# Antibody variants against the CBM20 domain of glucoamylase P

An aspartate in a surface loop stands out at this site, where both chains of the starting antibody meet it. The target is the starch-binding CBM20 domain of glucoamylase P from Amorphotheca resinae, and the binder is an antibody Fv. All structures and binding outcomes here are computational estimates, and none has been measured.

Target sequence: VTSSCQVSITFNINATTYYGENLYVIGNSSDLGAWNIADAYPLSASAYTQDRPLWSAAIPLNAGEVISYQYVRQEDCDQPYIYETVNRTLTVPACGGAAVTTDDAWMG

Starting design: VH: QVQLVQSGAEVKKPGSSVKVSCKASGGSLKTSAIHWVRQAPGQGLEWIGRIIPVNDEANYNQKFKGRATITADKSTSTAYMELSSLRSEDTAVYYCARTTNPYGLLLKYWGQGTLVTVSS VL: QIQLTQSPSSLSASVGDRVTITCSASSSVRYIYWYQQKPGKAPKAWIYYTSKLASGVPSRFSGSGSGTDYTLTISSLQPEDFATYYCQQYEDGPPTFGGGTKVEIK

Here is the predicted structure of the unmutated complex.
């Protein structure tokens, strides 16, 4: 029996944010929270600049899986979540396939 | 309920190091930042640094000149702050504090504090 | 780094008094956060984003201000409000706190 594998998918999104905001990716995969906002995956702003407002996370996902996902933002202190207005998809590569990096921009 | 429980008080000699632990329960470290703030006796609050455990992003107050090291162990939900080359002015209560979001700014949950006394 | 100057450093007041505490920043900030601390205890989050009350904070507290000048106001002081209040900023450089304002029973 061949073991399934995970392939790292880098979710990159440019989104201008106010100080103290956070971005998450949510999606159908359990690793993306299975559409439960409490389990959404937080993105990193470590590479964020004014010229490139980049939010990023590398997330292992199951090879071959068709992923449906959205980006969500939230201000500090349990403010309401604001969902992106688009639903996005990607197919995770097969085992041994090339890594995938998205090049998304906030659609709100 | 979110709780932060810190290690016990310490008495240290000048020139030594101290490592204070901060164990978090309730809520995920994945969605928070852990900050360290100290308070000398009778004085105000001073920020030392923070860590965002999901990506190990740490930032420090430059005043500590690389003397402070902040780490997190996600498997035990514990953050640590190590302060080296201790001096008498480092005598203080050291607090850990937690945000609800990784880049959140409000220090919403606080540990009970750890007194570190540096005496010659 | 941005310095925060709180005024006054201490005050004495009676139950029922209106109390105003100021926090002045050395350069412009967008938001000020306030913490309440009682002796022997850790600070508690009190006001965030300048004017929003943290959970459980009574409505007699309010915050206001912009730019470099911010205030915390207690409209009618109660016995449980006797504490030290700290302002904080996280706009530029390391987060910094004001020196605190101690509110004491007259």
């Amino acid at each position: 029996v061949t073991s399934s594998c995970q392939v790292s998918i880098t979710f990159n999104i440019n989104a201008t944010t106010y100080y103290g905001e956070n971005l998450y990716v949510i999606g159908n995969s359990s690793d993306l929270g299975a559409w439960n906002i409490a389990d959404a995956y937080p993105l990193s702003a470590s590479a964020y600049t004014q010229d490139r407002p980049l939010w990023s996370a590398a997330i292992p996902l199951n090879a071959g899986e068709v992923i449906s996902y959205q980006y969500v933002r939230q201000e500090d202190c349990d403010q309401p979540y604001i969902y992106e207005t688009v639903n996005r998809t990607l197919t995770v590569p097969a085992c041994g396939g090339a890594a995938v990096t998205t090049d998304d921009a906030w659609m709100g | 309920q979110v709780q932060l429980v810190q290690s016990g008080a310490e008495v240290k000699k000048p020139g030594s190091s101290v490592k204070v632990s901060c164990k978090a329960s309730g809520g995920s470290l994945k969605t928070s930042a852990i900050h360290w703030v100290r308070q000398a006796p009778g004085q105000g609050l001073e920020w030392i640094g923070r860590i965002i455990p999901v990506n190990d992003e740490a930032n420090y107050n430059q005043k500590f000149k690389g003397r402070a090291t902040i780490t997190a162990d996600k498997s035990t939900s514990t953050a640590y702050m190590e302060l080296s080359s201790l001096r008498s002015e480092d005598t203080a209560v050291y607090y850990c504090a937690r945000t609800t979001n990784p880049y959140g700014l409000l220090l919403k949950y606080w540990g009970q504090g750890t007194l570190v006394t540096v005496s010659s | 780094q941005i310095q925060l100057t709180q005024s006054p450093s201490s005050l004495s007041a009676s139950v029922g008094d209106r109390v105003t505490i100021t926090c002045s920043a050395s350069s412009s900030v967008r938001y000020i956060y306030w913490y309440q601390q009682k002796p022997g205890k850790a600070p508690k989050a009190w006001i965030y984003y300048t004017s929003k009350l943290a959970s459980g904070v009574p409505s007699r507290f309010s915050g206001s201000g912009s730019g470099t000048d911010y205030t915390l106001t207690i409209s009618s002081l109660q016995p449980e409000d006797f504490a030290t209040y700290y302002c904080q900023q996280y706009e530029d450089g390391p987060p910094t706190f004001g020196g605190g304002t101690k509110v004491e029973i007259k």

Numbering is sequential along each chain rather than by an antibody scheme. Binder residues are marked heavy or light, and the rest belong to the target.

The aspartate is target D76. In the starting design, the first lead, it hydrogen-bonds to the backbone of heavy L105 and heavy L106 in CDR-H3 and also touches light Y49. Nearby, heavy Y103 lies against target N22, S44, A45 and W55.

## 1. Light Y49N

Predicted binding is essentially unchanged by light Y49N in CDR-L2. The tyrosine rests on target D76 and hydrogen-bonds to its backbone, whereas asparagine finds no lasting partner. Light E91 and light D92 pick up contacts with target Y19, which may offset the loss. The starting design remains the current lead.

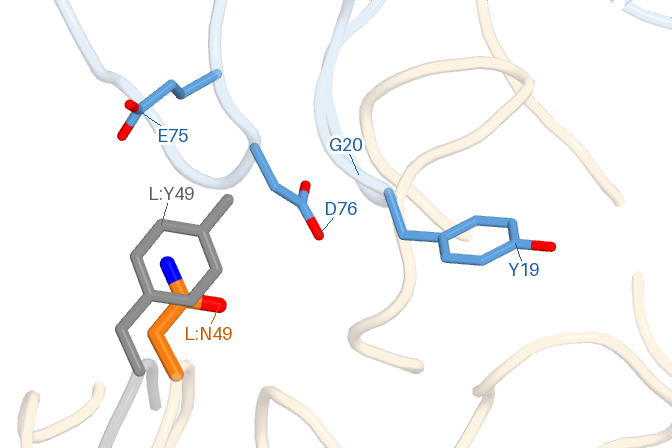
Light Y49N near target Y19, G20, E75 and D76, with the old side chain in gray, the new one in orange and target residues in blue. Throughout, dashed lines are the polar contacts of just the one model drawn; the text goes by what most predictions agree on, which may be fewer bonds.

## 2. Heavy G104K

Heavy G104K is predicted to impair binding severely. This CDR-H3 glycine only grazes target G20, N22 and D76, yet with lysine the antibody cannot be placed reliably. The loop may lack room for a side chain here, or may need a backbone shape that glycine adopts most easily. Glycine stays.

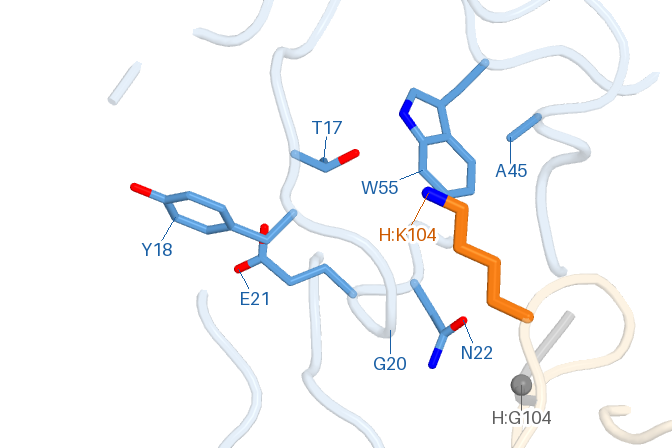
Heavy G104K, with the old binder laid onto the new pose, near target G20, E21, N22 and W55.

## 3. Heavy L106I

With heavy L106I, predicted binding is greatly improved. The CDR-H3 residue keeps its backbone hydrogen bond to target D76 and its packing against C77, and now presses against D76 too. Light Y90 gains a hydrogen bond to D76, while heavy Y103 loses its packing on N22.

Isoleucine branches closer to the backbone than leucine, which probably gives a snugger fit against this target loop. The variant becomes the current lead.

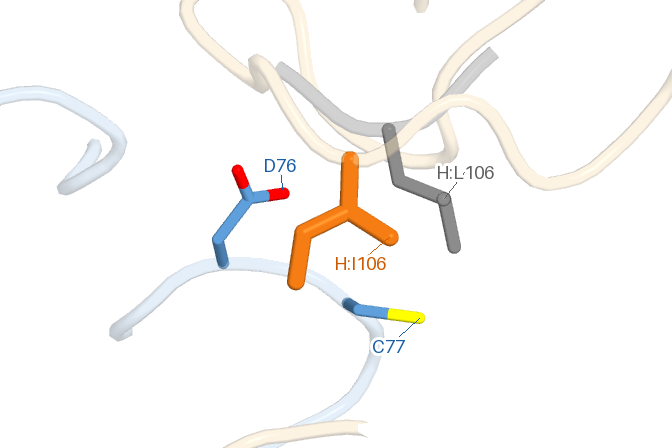
Heavy L106I beside target D76 and C77.

## 4. Heavy T100K

Heavy T100K is predicted to improve binding slightly. Threonine at this CDR-H3 position simply touches target D78. Lysine forms a salt bridge with it and lies against C77, and its positive charge plausibly suits this acidic stretch. Light R30 also gains a salt bridge with target E75, and light Y49 a hydrogen bond to the C77 backbone. The mutation is carried forward.

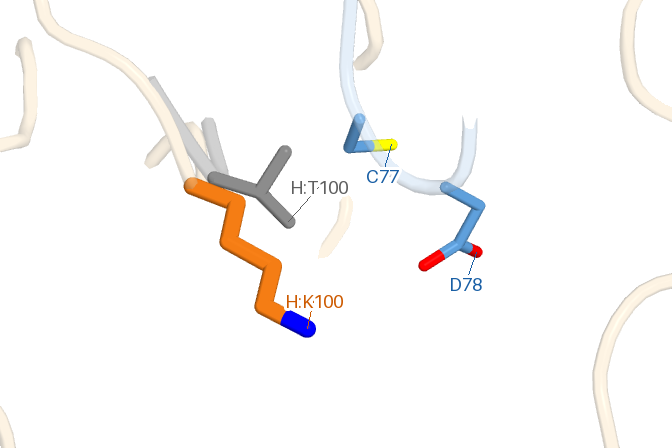
Heavy T100K beside target C77 and D78.

## 5. Heavy N101T

Predicted binding is slightly improved by heavy N101T in CDR-H3. Asparagine touches target N22 and hydrogen-bonds to Y24, Q74 and the C77 backbone. Threonine instead hydrogen-bonds to N22 and D76 while nestling against N22 and C77, so a compact polar group seems to link these parts of the site well.

Heavy L105 loses contact with target G20, and heavy K108 loses its salt bridge with D78, which may limit the gain. The mutation joins the current lead.

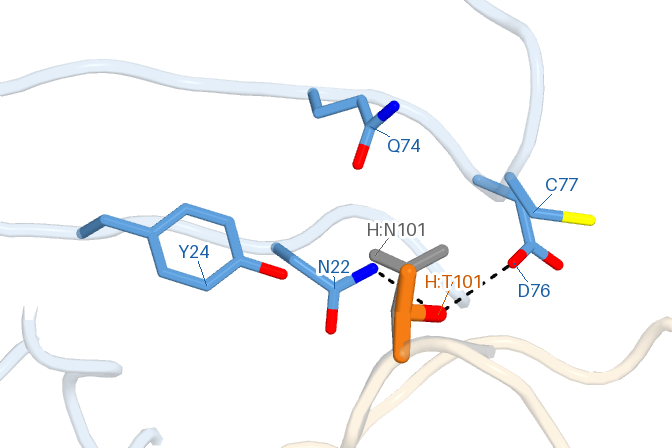
Heavy N101T among target N22, Y24, Q74, D76 and C77.

## 6. Heavy T101Q

Heavy T101Q reduces predicted binding. Glutamine still touches target N22 and reaches the C77 backbone, but lacks threonine's hydrogen bonds to N22 and D76, probably because its polar end extends too far. The light chain also loses bonds to target E75, C77 and D78. New contacts from heavy K100 and heavy Y103 do not make up the difference, and threonine is kept.

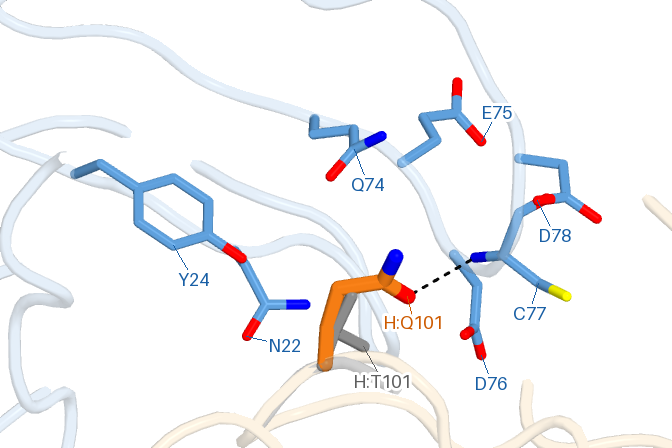
Heavy T101Q among target N22, Y24, Q74, D76 and C77.

## 7. Light A54L

Light A54L is predicted to impair binding strongly. The CDR-L2 alanine has no regular contact with the target, and leucine only brushes C77. Although some contacts appear elsewhere, heavy K100 leaves target C77, and heavy T101 loses its N22 packing and D76 hydrogen bond. The added bulk may shift how CDR-H3 sits. The mutation is dropped.

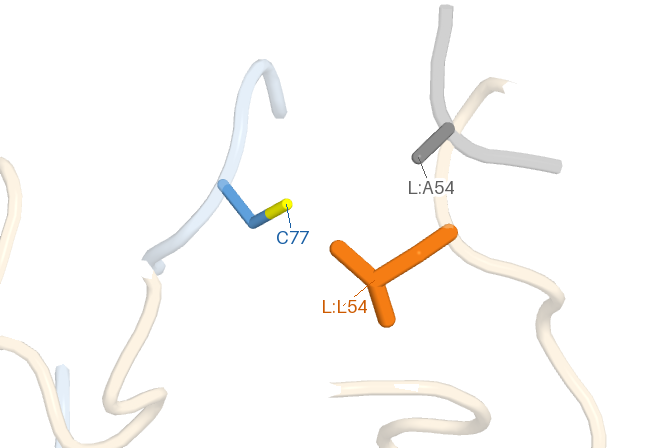
Light A54L beside target C77.

## 8. Heavy Y103N

Heavy Y103N leaves predicted binding about the same. Tyrosine covers target G20, S44, A45 and W55 and hydrogen-bonds to the A45 backbone. Asparagine retains only the W55 contact and the bond from its own backbone to N22.

The ring thus appears replaceable, perhaps helped by new hydrogen bonds from heavy K30 to the target D39 backbone and from heavy E57 to S44. The current lead keeps tyrosine.

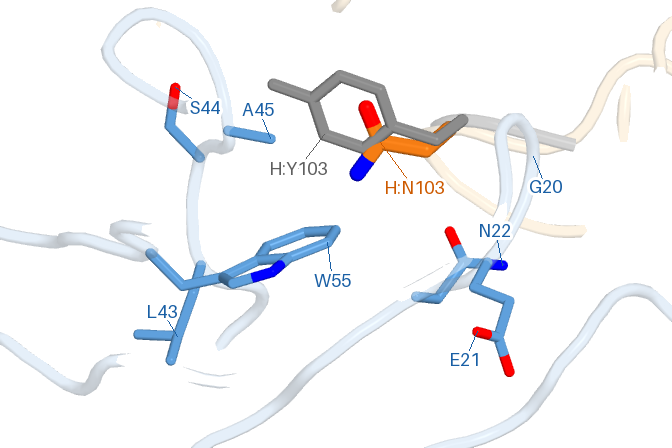
Heavy Y103N among target G20, N22, S44, A45 and W55.

## 9. Light R30F

Predicted binding is sharply reduced by light R30F. This CDR-L1 arginine lies against target Y18 and forms a salt bridge with E75, while phenylalanine holds on to neither. The backbone bond from heavy I106 to target D76 also disappears. Losing the charge pair may let the antibody shift, and new CDR-H2 packing does not compensate. Arginine stays.

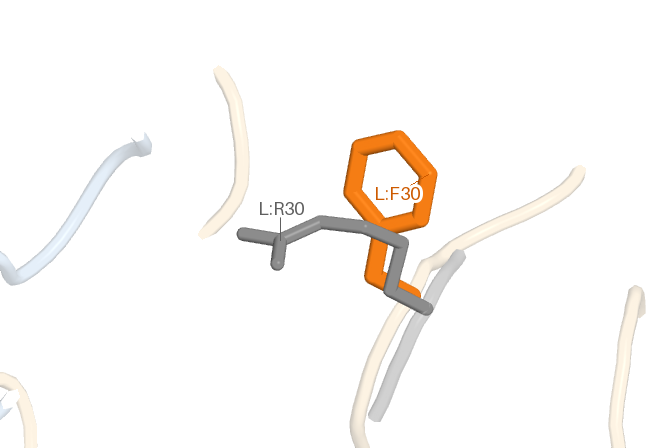
Light R30F, with the old binder laid onto the new pose and no target residue close enough to draw.

## 10. Heavy L105G

With heavy L105G, predicted binding is practically unchanged. Removing this CDR-H3 side chain gives up packing against target Y19, but the backbone hydrogen bond to D76 survives. Heavy T31, heavy T101 and heavy P102 gain contacts with target P42, D76 and N22, respectively. The main chain seems to matter more here than the side chain. The mutation is not adopted.

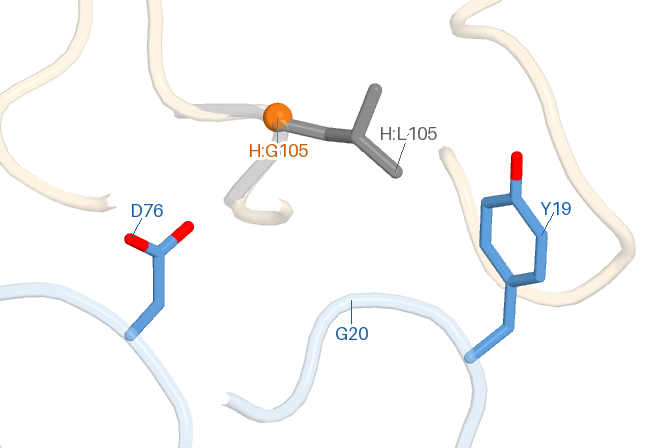
Heavy L105G near target Y19, G20 and D76.

## 11. Heavy Y103G

Heavy Y103G is predicted to impair binding severely. Tyrosine spans target G20, S44, A45 and W55, and glycine yields no dependable model of the complex. Since asparagine is tolerated, loss of the ring alone is an unlikely cause. The position may need some side chain to meet W55 or to restrain the loop. The current lead stands.

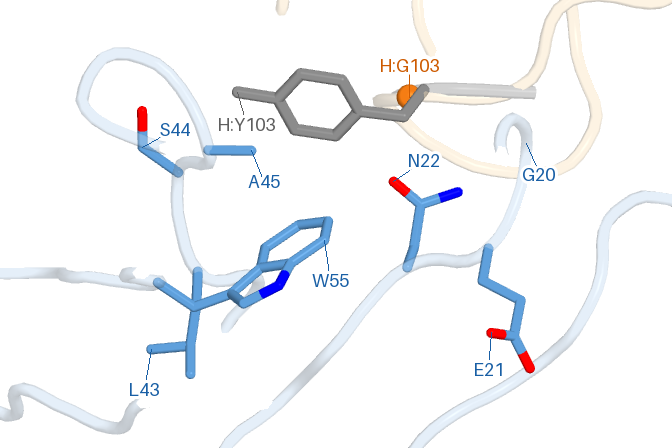
Heavy Y103G among target G20, N22, S44, A45 and W55.

## 12. Light Y90I

Predicted binding is reduced with light Y90I in CDR-L3. Tyrosine hydrogen-bonds to target D76, whereas isoleucine has no polar side-chain group and merely skims Y19. Heavy T101 loses its own bond to D76 as well, so the likely cost is an aspartate left short of partners. Tyrosine is retained.

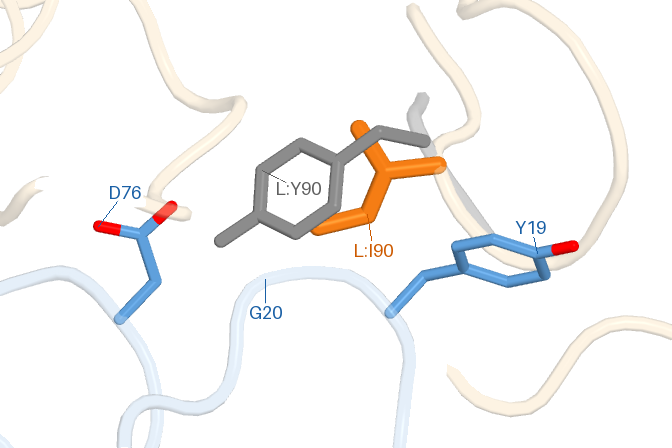
Light Y90I near target Y19, G20 and D76.

## 13. Light E91Y

Light E91Y is predicted to impair binding slightly. The CDR-L3 glutamate hardly reaches target Y19, while tyrosine settles against Y18. However, heavy T101 loses its packing on target N22 and C77, and heavy I106 its backbone bond to D76. The new aromatic contact appears to come at the expense of the central ones, and it is not kept.

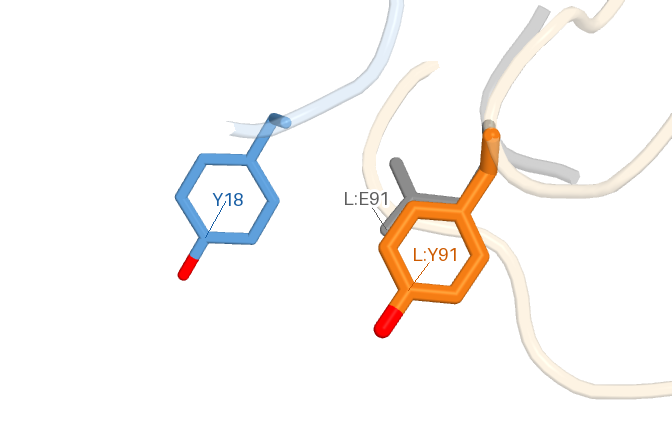
Light E91Y beside target Y18.

## 14. Heavy T101Y

Heavy T101Y greatly reduces predicted binding. The ring lies against target Q74 and D76 but loses threonine's hydrogen bonds to N22 and D76. Light Y49 and light K52 lose bonds to the backbone of target C77 and D78, although light Y48 gains contacts there. Together with the asparagine and glutamine results, this suggests a growing penalty for size. Threonine stays.

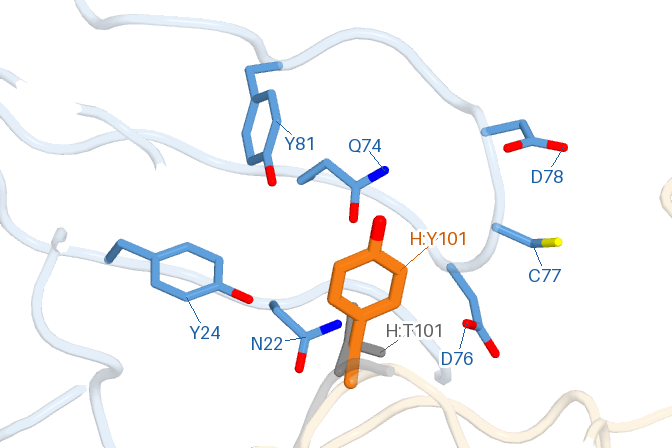
Heavy T101Y among target N22, Y24, Q74, D76 and C77.

## 15. Heavy K108R

Predicted binding holds about level with heavy K108R in CDR-H3. In the current lead, lysine is only marginally in contact with target D78, and arginine makes no persistent contact. Heavy K100 gains a salt bridge with D78 as heavy I106 loses its backbone bond to D76, changes that may roughly cancel. Lysine is retained.

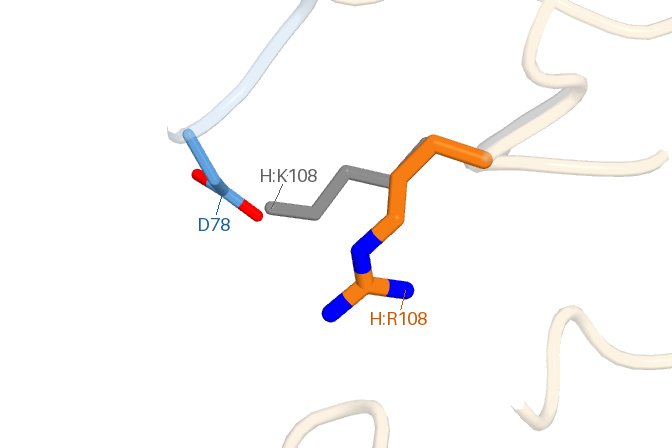
Heavy K108R beside target D78.

## 16. Light R30N

Light R30N is predicted to impair binding strongly. Short, neutral asparagine replaces neither arginine's packing on target Y18 nor its salt bridge with E75, and heavy I106 again loses its bond to D76. With both an aromatic and a polar replacement faring poorly, the position probably needs reach and positive charge. The current lead is unchanged.

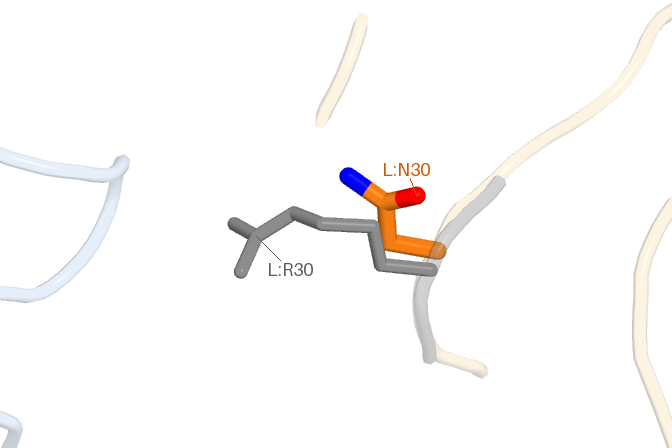
Light R30N, with the old binder laid onto the new pose and no target residue near enough to show.

## 17. Light Y31L

With light Y31L in CDR-L1, predicted binding is much reduced. Tyrosine only brushes target E75 and Q79, and leucine still brushes E75, so the direct contacts do not explain the result. The effect may be indirect, since heavy I106 loses both its hydrogen bond and its packing at target D76. The mutation is dropped.

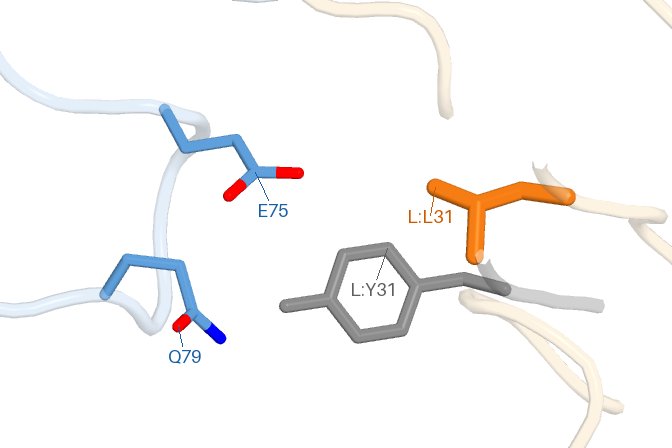
Light Y31L near target E75 and Q79.

## 18. Heavy P102N

Heavy P102N sharply reduces predicted binding. This CDR-H3 proline makes only glancing contact with target N22, Y24 and P42, but asparagine leaves the binding mode uncertain. Proline restricts the backbone and may hold its neighbors in position to meet the target. It stays in the current lead.

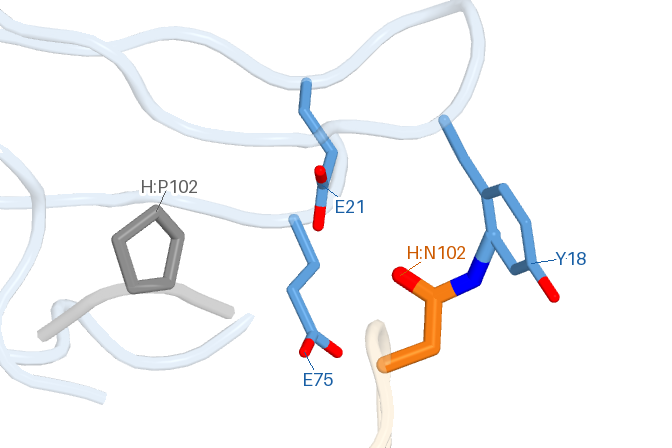
Heavy P102N, with the old binder laid onto the new pose, near target Y18, E21 and E75.

## 19. Heavy G104L

Predicted binding is severely reduced by heavy G104L. Glycine sits just within reach of target G20, N22 and D76, and leucine, like lysine, gives no trustworthy arrangement of the complex. Similar results from a charged and a nonpolar residue point to crowding or backbone geometry as the likely cause. Glycine is kept.

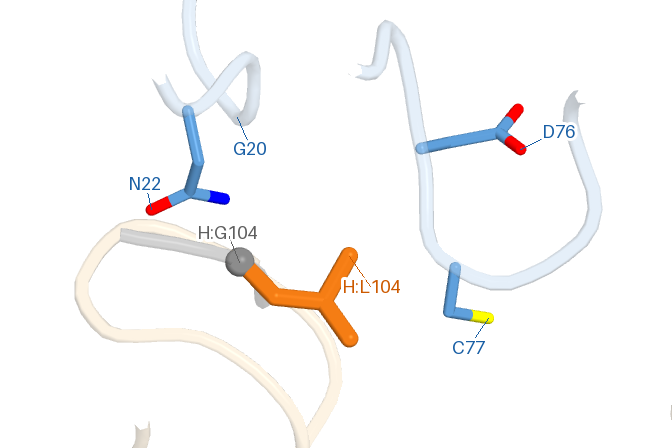
Heavy G104L near target G20, N22, D76 and C77.

## The final design

The best design overall is variant 5, carrying heavy L106I + heavy T100K + heavy N101T. Its predicted binding is greatly improved over the start, and its interface is modelled with confidence.

Final sequence: VH: QVQLVQSGAEVKKPGSSVKVSCKASGGSLKTSAIHWVRQAPGQGLEWIGRIIPVNDEANYNQKFKGRATITADKSTSTAYMELSSLRSEDTAVYYCARTKTPYGLILKYWGQGTLVTVSS VL: QIQLTQSPSSLSASVGDRVTITCSASSSVRYIYWYQQKPGKAPKAWIYYTSKLASGVPSRFSGSGSGTDYTLTISSLQPEDFATYYCQQYEDGPPTFGGGTKVEIK

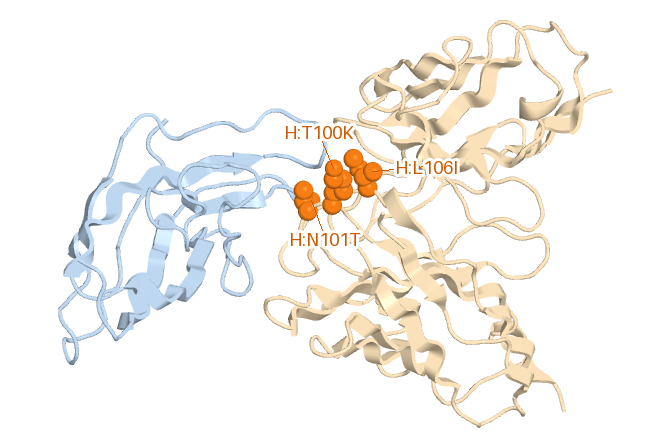
The whole final complex, with the target pale blue, the binder pale orange and the side chains of heavy L106I + heavy T100K + heavy N101T as orange spheres.

## What this target wants from a binder

The predictions favor a binder that surrounds target D76 with hydrogen-bond donors and packs closely against C77. The donors are the backbones of heavy L105 and heavy I106 and the hydroxyls of heavy T101 and light Y90. Isoleucine at heavy 106 brings the largest predicted gain, and heavy 101 does best with a small polar side chain that also reaches target N22.

Long, positive side chains are favored near the acidic loop. Light R30 pairs with target E75, and heavy K100 helps modestly, lying against C77 although its salt bridge with D78 comes and goes. Toward target N22 and W55, heavy 103 accepts tyrosine or asparagine. The replacements tried at light 49, heavy 105 and heavy 108 make little predicted difference.

The predictions disfavor larger residues at heavy 101, glycine at heavy 103, bulk at heavy 104 or light 54, neutral replacements for light R30, a nonpolar one for light Y90 and, mildly, tyrosine at light 91. They also favor keeping heavy P102 and light Y31, which scarcely touch the target but may position the residues that do.